# Mutating a minibinder against a bacterial pleckstrin homology domain protein

The target is a bacterial pleckstrin homology domain-containing protein from Nocardioides.

Target sequence: MATITVDGLTLRVTFPTREKVLGLVRDYEVPVSAVRGARQVGSWREDLRGLRVGLGLPGVWLLGRWISRGHRQLVALRRNRPAVYVVLRDQKYDELLIETPDPAGILARLPALS

Starting minibinder: MKLSKEEYEAIKSLIELSKAQNENGEYDEYIINITAEDLKEAKKAAKDRIKELKEEYSESELKDLIDLEAEQLKAYEEEYIKRKKKLKNQ

Predicted complex (target, then binder):
């Protein structure tokens, strides 16, 4: 299971070794100051766009990168698991869509997105 | 890392379902407004990450992953060509 944490000044996304391989992804971190805003992921159709690099089982498990017109999303989502949607400024990824058992706890540490 | 037989078959089946849905004008992917640049970037991103993984895993350990990712990228390219051809004929 992918993990998203905020430890004061740093937002980190970490993956189990198997997911790094299956999703063609790496662990990723950014300063919290790079976060423009965050909310819960609504629907996958509304919040995802582009070509997938990695694992995609629609409605079940999405793990990888989504690419559209220079816009990049790092994605780790499973059916029936809550997730946070994080918008970044001037980073490798423009958005993170990451499953977490405690979205409220993560969102409390980040600026709100309207 | 090697995919289990079950994981490989499940992923393979979903790739085939995606191709069939795209041929019928349906989507099983969250893909809108595909450009040639998007396809090029996706191919490079996959290639670069696989090259990095080859530093830690043998080719036999990665074979199923490489084959599945290549098949999916080919399916995207075929869909891009169809949409471009269909739009031109309208």
């Amino acid at each position: 299971m992918a993990t998203i944490t905020v430890d004061g000044l740093t937002l980190r996304v970490t993956f189990p070794t198997r997911e790094k391989v299956l999703g063609l992804v790496r662990d990723y971190e950014v300063p919290v100051s790079a976060v423009r805003g965050a909310r819960q992921v609504g629907s996958w159709r509304e919040d995802l766009r582009g070509l997938r690099v990695g694992l995609g089982l629609p409605g079940v498990w999405l793990l990888g990168r989504w690419i559209s017109r220079g816009h990049r999303q790092l994605v780790a989502l499973r059916r029936n698991r809550p997730a946070v949607y994080v918008v970044l400024r001037d980073q490798k990824y423009d958005e993170l869509l990451i499953e977490t058992p405690d979205p409220a706890g993560i969102l409390a540490r980040l600026p709100a997105l309207s | 890392m090697k995919l289990s037989k079950e994981e490989y078959e499940a992923i393979k089946s979903l790739i085939e379902l995606s191709k069939a849905q795209n041929e019928n004008g349906e989507y099983d992917e969250y893909i809108i407004n595909i450009t040639a640049e998007d396809l090029k970037e996706a191919k490079k991103a996959a290639k670069d990450r696989i090259k990095e993984l080859k530093e830690e895993y043998s080719e036999s350990e990665l074979k199923d992953l490489i084959d599945l990712e290549a098949e999916q990228l080919k399916a995207y390219e075929e869909e891009y060509i169809k949409r471009k051809k269909k739009l031109k004929n309208q």

All structures and binding outcomes here are computational predictions, and none comes from an experiment.

## Trial 1: E29R and Y76G

With E29R and Y76G, the binder is predicted to bind more weakly than the starting design. Its loop residue Glu29 forms a salt bridge with the target's Arg52, while Tyr76, in helix 3, lies against the target's Leu51 and Arg52 and hydrogen-bonds to the Arg52 backbone. Neither replacement keeps a steady contact. The charge reversal, the missing ring or both could be responsible. The starting design remains the running best.

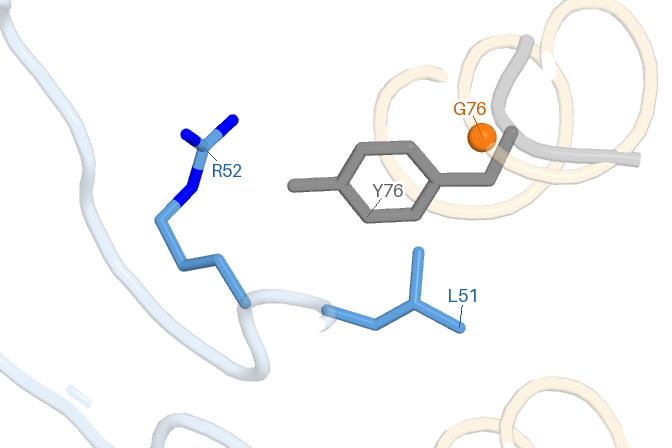
Y76G beside the target's Leu51 and Arg52, with the old side chain in gray, the new one in orange and target residues in blue. The close-ups each come from a single predicted structure, whose polar contacts are dashed; the text counts only contacts that most of the models share.

## Trial 2: Q72T

Q72T raises predicted affinity. In helix 3, glutamine hydrogen-bonds to the target's Arg52, which the shorter threonine only grazes. Elsewhere, the binder's Ile11 gains contact with the target's Arg18 and Leu22, and binder Leu14 also reaches Leu22. Binder Met1 loses some packing, and Glu7 gives up its salt bridge to Arg18. Better seating of helix 1 may outweigh the lost polar bonds. This design becomes the running best.

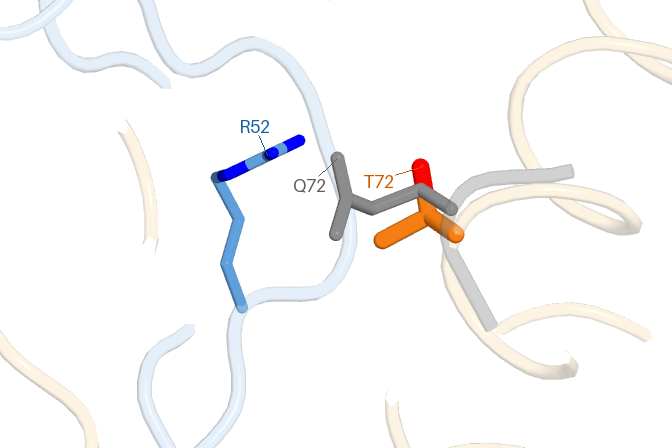
Q72T next to the target's Arg52.

## Trial 3: A20K and E26Y

The modelled interaction gets stronger with A20K and E26Y. Position 20, in helix 1, has no steady target contact before or after. In the following loop, Glu26 hardly reaches the target's Pro58, whereas tyrosine packs against it, a common pairing of rings. The binder's Glu29, Tyr30 and Asn33 also gain contacts with the target's Pro58, Leu48 and Arg69, respectively. Tyrosine is a plausible contributor, but its effect is not isolated. Both mutations are carried forward.

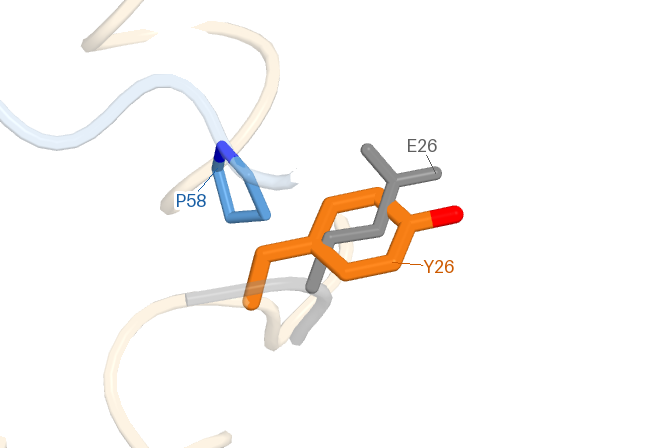
E26Y with the target's Pro58.

## Trial 4: S13K and L14F

After S13K and L14F, both in helix 1, the design is predicted to bind more tightly. Neither serine nor lysine at 13 engages the target steadily. Leu14 rests on the target's Leu22 and Trp61, and phenylalanine extends that contact to Leu55 and Leu57. The larger ring probably covers this hydrophobic patch better, although Lys13 may also help, for example by favoring the helix. Both join the running best.

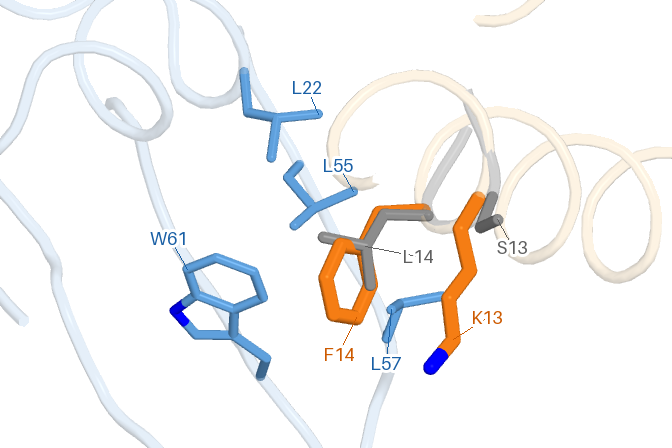
L14F and S13K, with the target's Leu22, Leu55, Leu57 and Trp61.

## Trial 5: Q21A

Predicted affinity is essentially unchanged by Q21A. In helix 1, glutamine leans on the target's Leu57, while alanine meets the neighboring Pro58, and the binder's Phe14 loses contact with target Leu55. The long polar side chain appears dispensable, but removing it brings no gain, so the running best keeps Gln21.

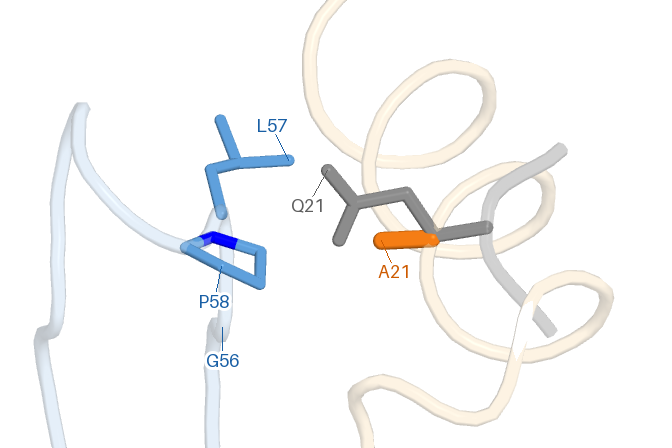
Q21A near the target's Gly56, Leu57 and Pro58.

## Trial 6: S18G and E61W

S18G with E61W makes the modelled interaction much weaker. Ser18, in helix 1, brushes the target's Leu55, Gly56 and Leu57, and glycine retains only a light touch on Leu57. In helix 3, Trp61 reaches the target's Val21, which glutamate does not, but the binder's Leu65 loses target Leu24. Glycine may destabilize its helix, or tryptophan may disturb nearby packing. Neither is kept.

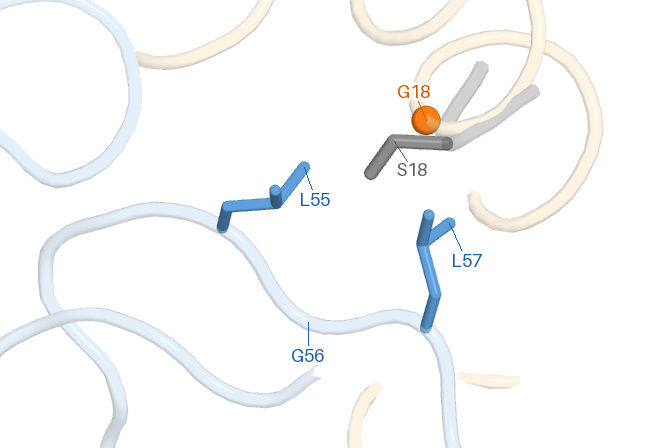
S18G beside the target's Leu55, Gly56 and Leu57.

## Trial 7: E9K and I31G

Predicted affinity falls with E9K and I31G. Position 9, in helix 1, makes no steady target contact in either form. The loop residue Ile31 packs against the target's Leu51, and glycine cannot. The adjacent binder Tyr30 also loses the target's Leu48 and its backbone hydrogen bond to Gly50. A loosened loop is a likely cause, though Lys9 is not ruled out. Both mutations are dropped.

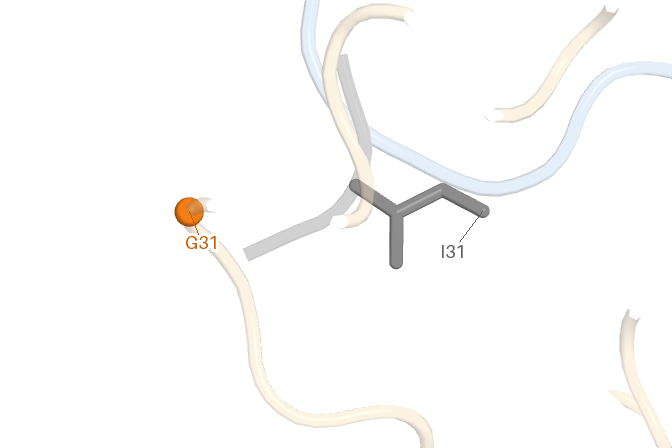
I31G, with the old binder overlaid on the new pose and no target residue near enough to draw.

## Trial 8: D38F

The D38F variant is predicted to bind far more weakly. Asp38, in helix 2, sits against the target's Leu51 and Ser68 and hydrogen-bonds to the backbone of Arg69. Phenylalanine touches the same residues but cannot make that bond. The site seems to need a compact hydrogen-bond acceptor more than extra hydrophobic surface, and aspartate stays.

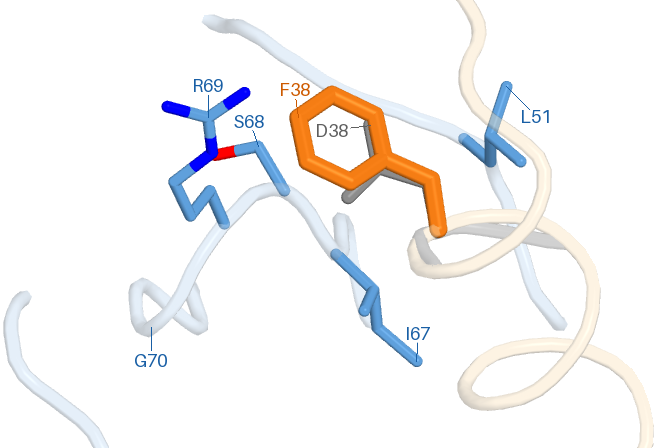
D38F among the target's Leu51, Ile67, Ser68, Arg69 and Gly70.

## Trial 9: I15V

I15V leaves the modelled interaction about as strong as before. Both side chains only skim the target's Leu22 from helix 1, so trimming a carbon probably removes little buried surface. The running best retains Ile15.

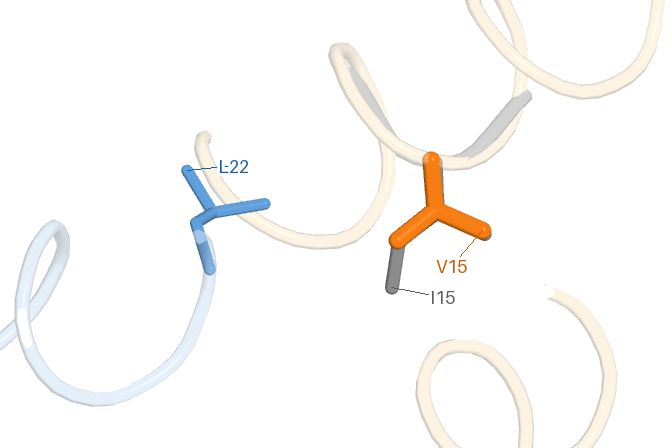
I15V near the target's Leu22.

## Trial 10: Y8E and D67K

Predicted affinity drops sharply with Y8E and D67K. Neither position, in helices 1 and 3 respectively, contacts the target steadily before or after. The binder's Glu7 gains the target's Arg18 and binder Ala45 loses target Val53, but these small shifts do not explain the result. An effect on the binder's own fold is possible. The pair is discarded.

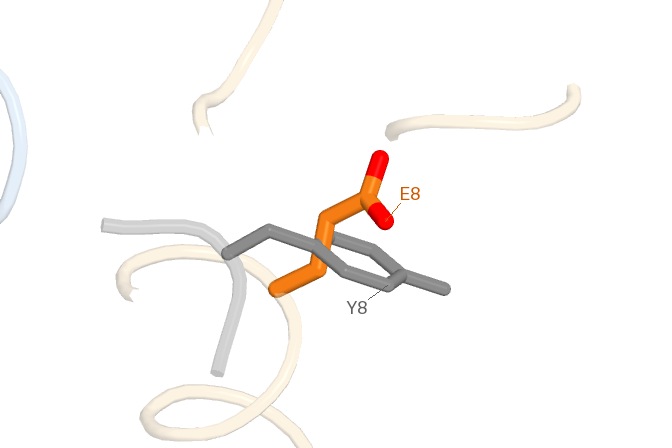
Y8E, with no target residue close enough to be shown.

## Trial 11: I32E and E61W

Combining I32E and E61W gives a binder predicted to bind more weakly. Loop position 32 has no steady target contact either way, while Trp61 again settles on the target's Val21. The binder's Met1 and Leu3 pick up target Thr17, and its Phe14 loses target Leu55. Both pairs containing E61W lower predicted affinity, which casts suspicion on tryptophan without isolating it. Neither mutation is adopted.

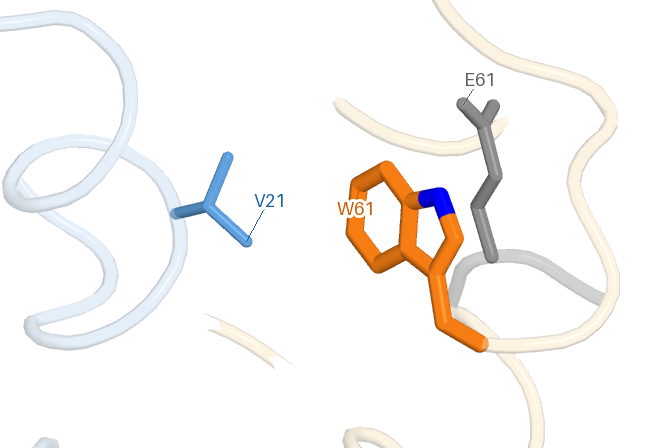
E61W beside the target's Val21.

## Trial 12: L53V and T72Q

The modelled interaction weakens greatly with L53V and T72Q. In helix 2, Leu53 packs against the target's Val21, whereas valine merely grazes Leu24. The binder's Arg49 also loses its hydrogen bond to the target's Lys20 backbone. Restored Gln72 packs against target Arg52 and hydrogen-bonds to its side chain and backbone, yet this does not rescue the design. Trial 2 suggests that glutamine itself carries a cost, and the shorter valine may add to it. Leu53 and Thr72 stay.

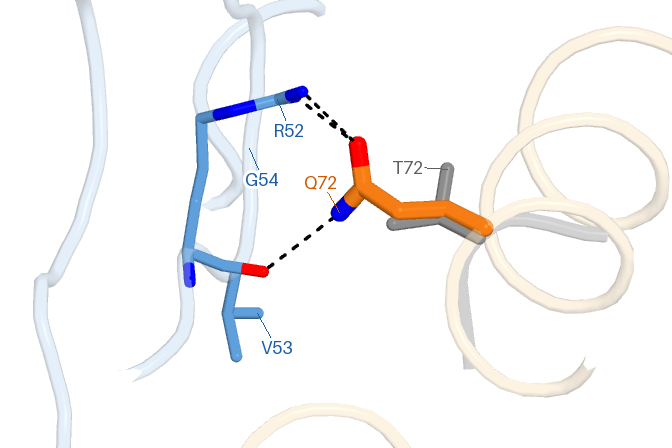
T72Q with the target's Arg52, Val53 and Gly54.

## Trial 13: R49Q

R49Q causes a large fall in predicted affinity. From helix 2, arginine hydrogen-bonds to the backbone of the target's Lys20 and Val25 and lies against Leu24. Of these contacts, glutamine keeps only the packing. It also removes a positive charge close to the target's Arg26, but the backbone bonds apparently matter more than that repulsion. Arg49 is retained.

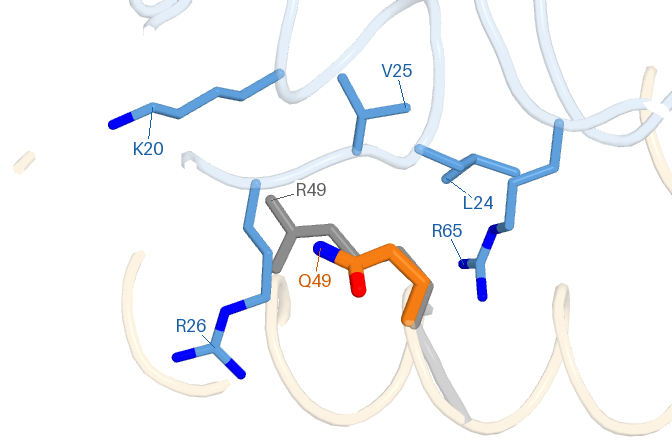
R49Q amid the target's Lys20, Leu24, Val25, Arg26 and Arg65.

## Trial 14: S18L and L53Q

With S18L and L53Q, the design is predicted to bind much more weakly, and no reliable bound structure emerges. Leucine may be too bulky where Ser18 skims the target's Leu55, Gly56 and Leu57, and polar glutamine may be a poor substitute for Leu53 against target Val21. The new contacts are unknown, so both explanations are tentative. The running best is unchanged.

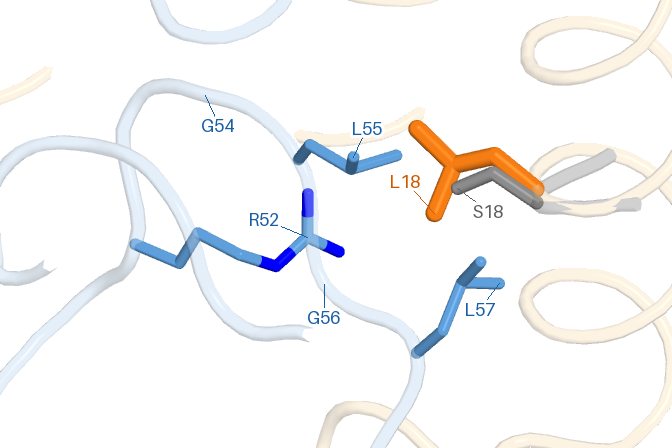
S18L with the target's Arg52, Gly54, Leu55, Gly56 and Leu57.

## Trial 15: Y30E

The modelled interaction is far weaker after Y30E. This loop tyrosine nestles among the target's Trp44, Arg45, Leu48, Leu62 and Trp66, and its backbone hydrogen-bonds to that of Gly50. Glutamate loses all of this, lying against target Arg49 and Gly50 instead, and the binder's Ile31 comes off target Leu51. The ring probably both fills a largely hydrophobic site and anchors the loop. Tyr30 stays.

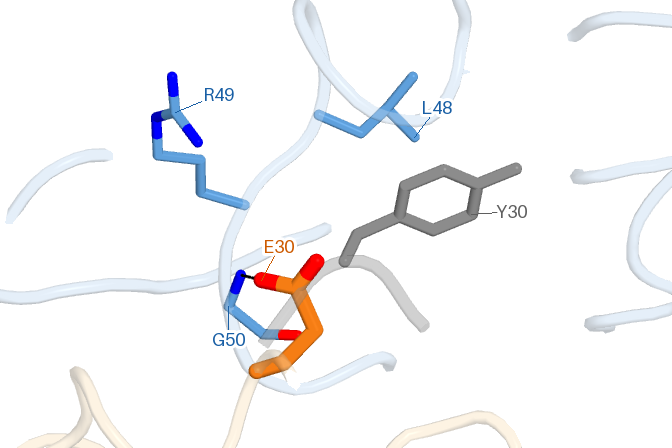
Y30E near the target's Leu48, Arg49 and Gly50, with the old binder overlaid on the new pose.

## Trial 16: L62I

L62I makes no appreciable difference to predicted affinity. Either isomer only brushes the target's Val21 from helix 3. The binder's Phe14 loses target Leu55 and its Ala45 loses target Val53, which suggests that these particular contacts can lapse at little cost. The running best keeps leucine.

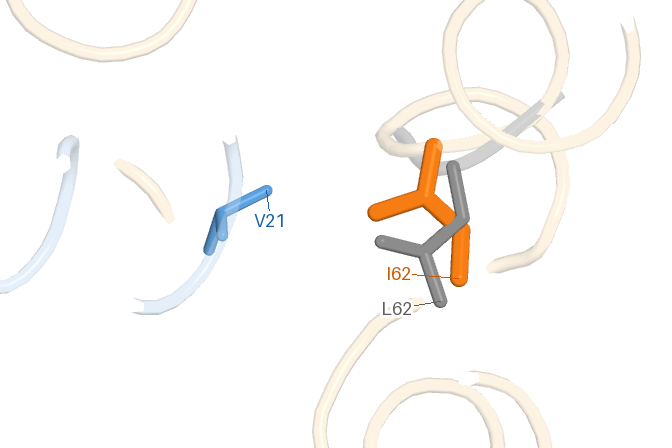
L62I near the target's Val21.

## Trial 17: D38Q

D38Q lowers predicted affinity. Glutamine preserves the packing on the target's Leu51 and Ser68 and adds Ile67, but it hydrogen-bonds to the backbone of Ile67 in place of Arg69. Like phenylalanine, it gives up the original bond and the negative charge, and its substitute bond may explain the milder penalty. Asp38 remains.

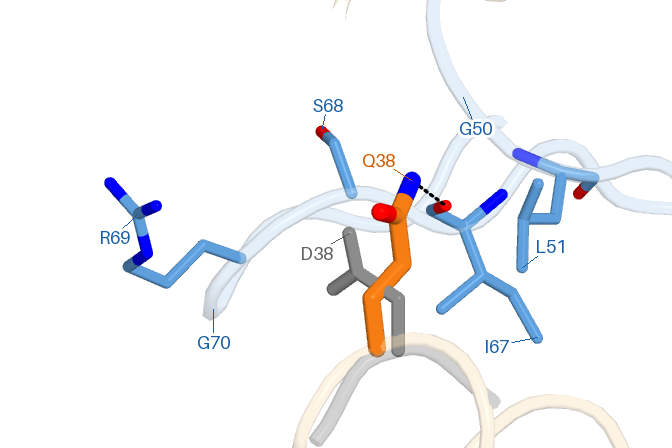
D38Q among the target's Gly50, Leu51, Ile67, Ser68, Arg69 and Gly70.

## Trial 18: Y30H and E41K

Y30H together with E41K is predicted to bind far more weakly. Histidine, smaller and more polar than tyrosine, leaves the site around the target's Trp44 and Trp66 and just grazes Gly50. In helix 2, Glu41 packs on target Ile67 and forms a salt bridge with Arg72, whereas lysine only brushes Ile67 and Gly70. A new hydrogen bond and packing between binder Tyr27 and target Arg52 do not compensate. Either mutation could be costly, and neither is kept.

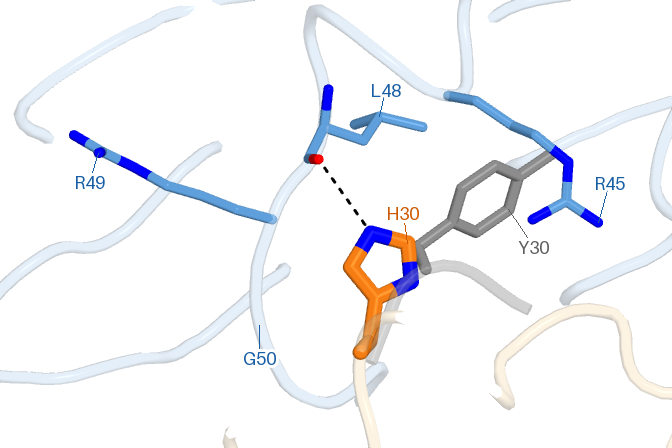
Y30H near the target's Arg45, Leu48, Arg49 and Gly50, with the old binder overlaid on the new pose.

## Trial 19: A46F

The modelled interaction gets weaker with A46F. Ala46, in helix 2, lightly touches the target's Val53, and the much larger phenylalanine still only skims Val53 and Leu24. The binder's Glu69 gains packing on target Gly54. These contacts do not account for the loss, though the ring may crowd the binder's own helices. Alanine is retained.

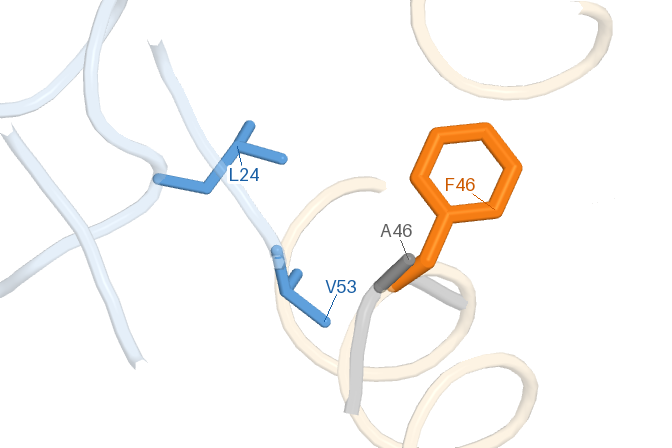
A46F beside the target's Leu24 and Val53.

## What the predictions favor for this target

The best design overall comes from trial 4 and carries S13K, L14F, A20K, E26Y and Q72T. It is predicted to bind far more tightly than the starting design, and its interface is modelled with confidence.

Final minibinder: MKLSKEEYEAIKKFIELSKKQNENGYYDEYIINITAEDLKEAKKAAKDRIKELKEEYSESELKDLIDLEAETLKAYEEEYIKRKKKLKNQ

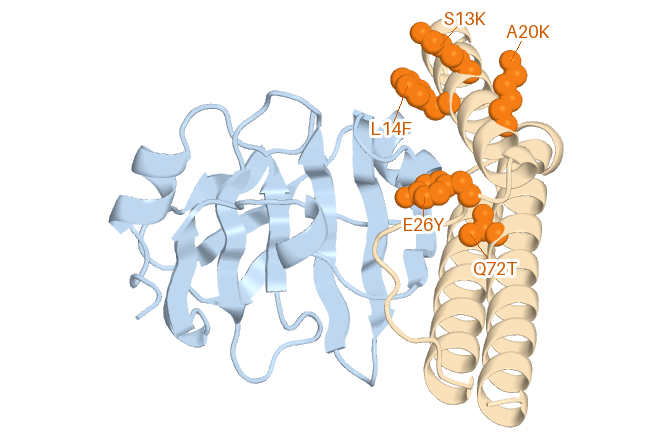
The final complex, with the target in pale blue, the binder in pale orange and side chains that differ from the start as orange spheres.

The clearest preferences, seen in single mutations, are for binder Tyr30 in the site lined by the target's Trp44 and Trp66, Asp38 at the target's Arg69 backbone, and Arg49 at its Lys20 and Val25 backbone. These positions appear to need a large aromatic ring, a short acidic acceptor and a long hydrogen-bond donor, respectively. Threonine is favored over glutamine at binder position 72, and alanine over phenylalanine at 46.

Paired mutations give less certain support to aromatic binder residues at 14, on the target's Leu22 and Trp61 patch, and at 26, on its Pro58. They also favor keeping binder Ile31 and Tyr76 against target Leu51, Leu53 against target Val21, Glu41 opposite target Arg72, and serine at 18. Binder positions 15, 21 and 62 tolerate the modest changes tried.

The predictions argue against giving up the backbone hydrogen bonds made from binder positions 30, 38 and 49, and against adding bulk or polar bonds simply to gain contact. Glycine in the contact loop or helices, tryptophan at 61, and the combination of Y8E and D67K away from the interface are also best treated with caution.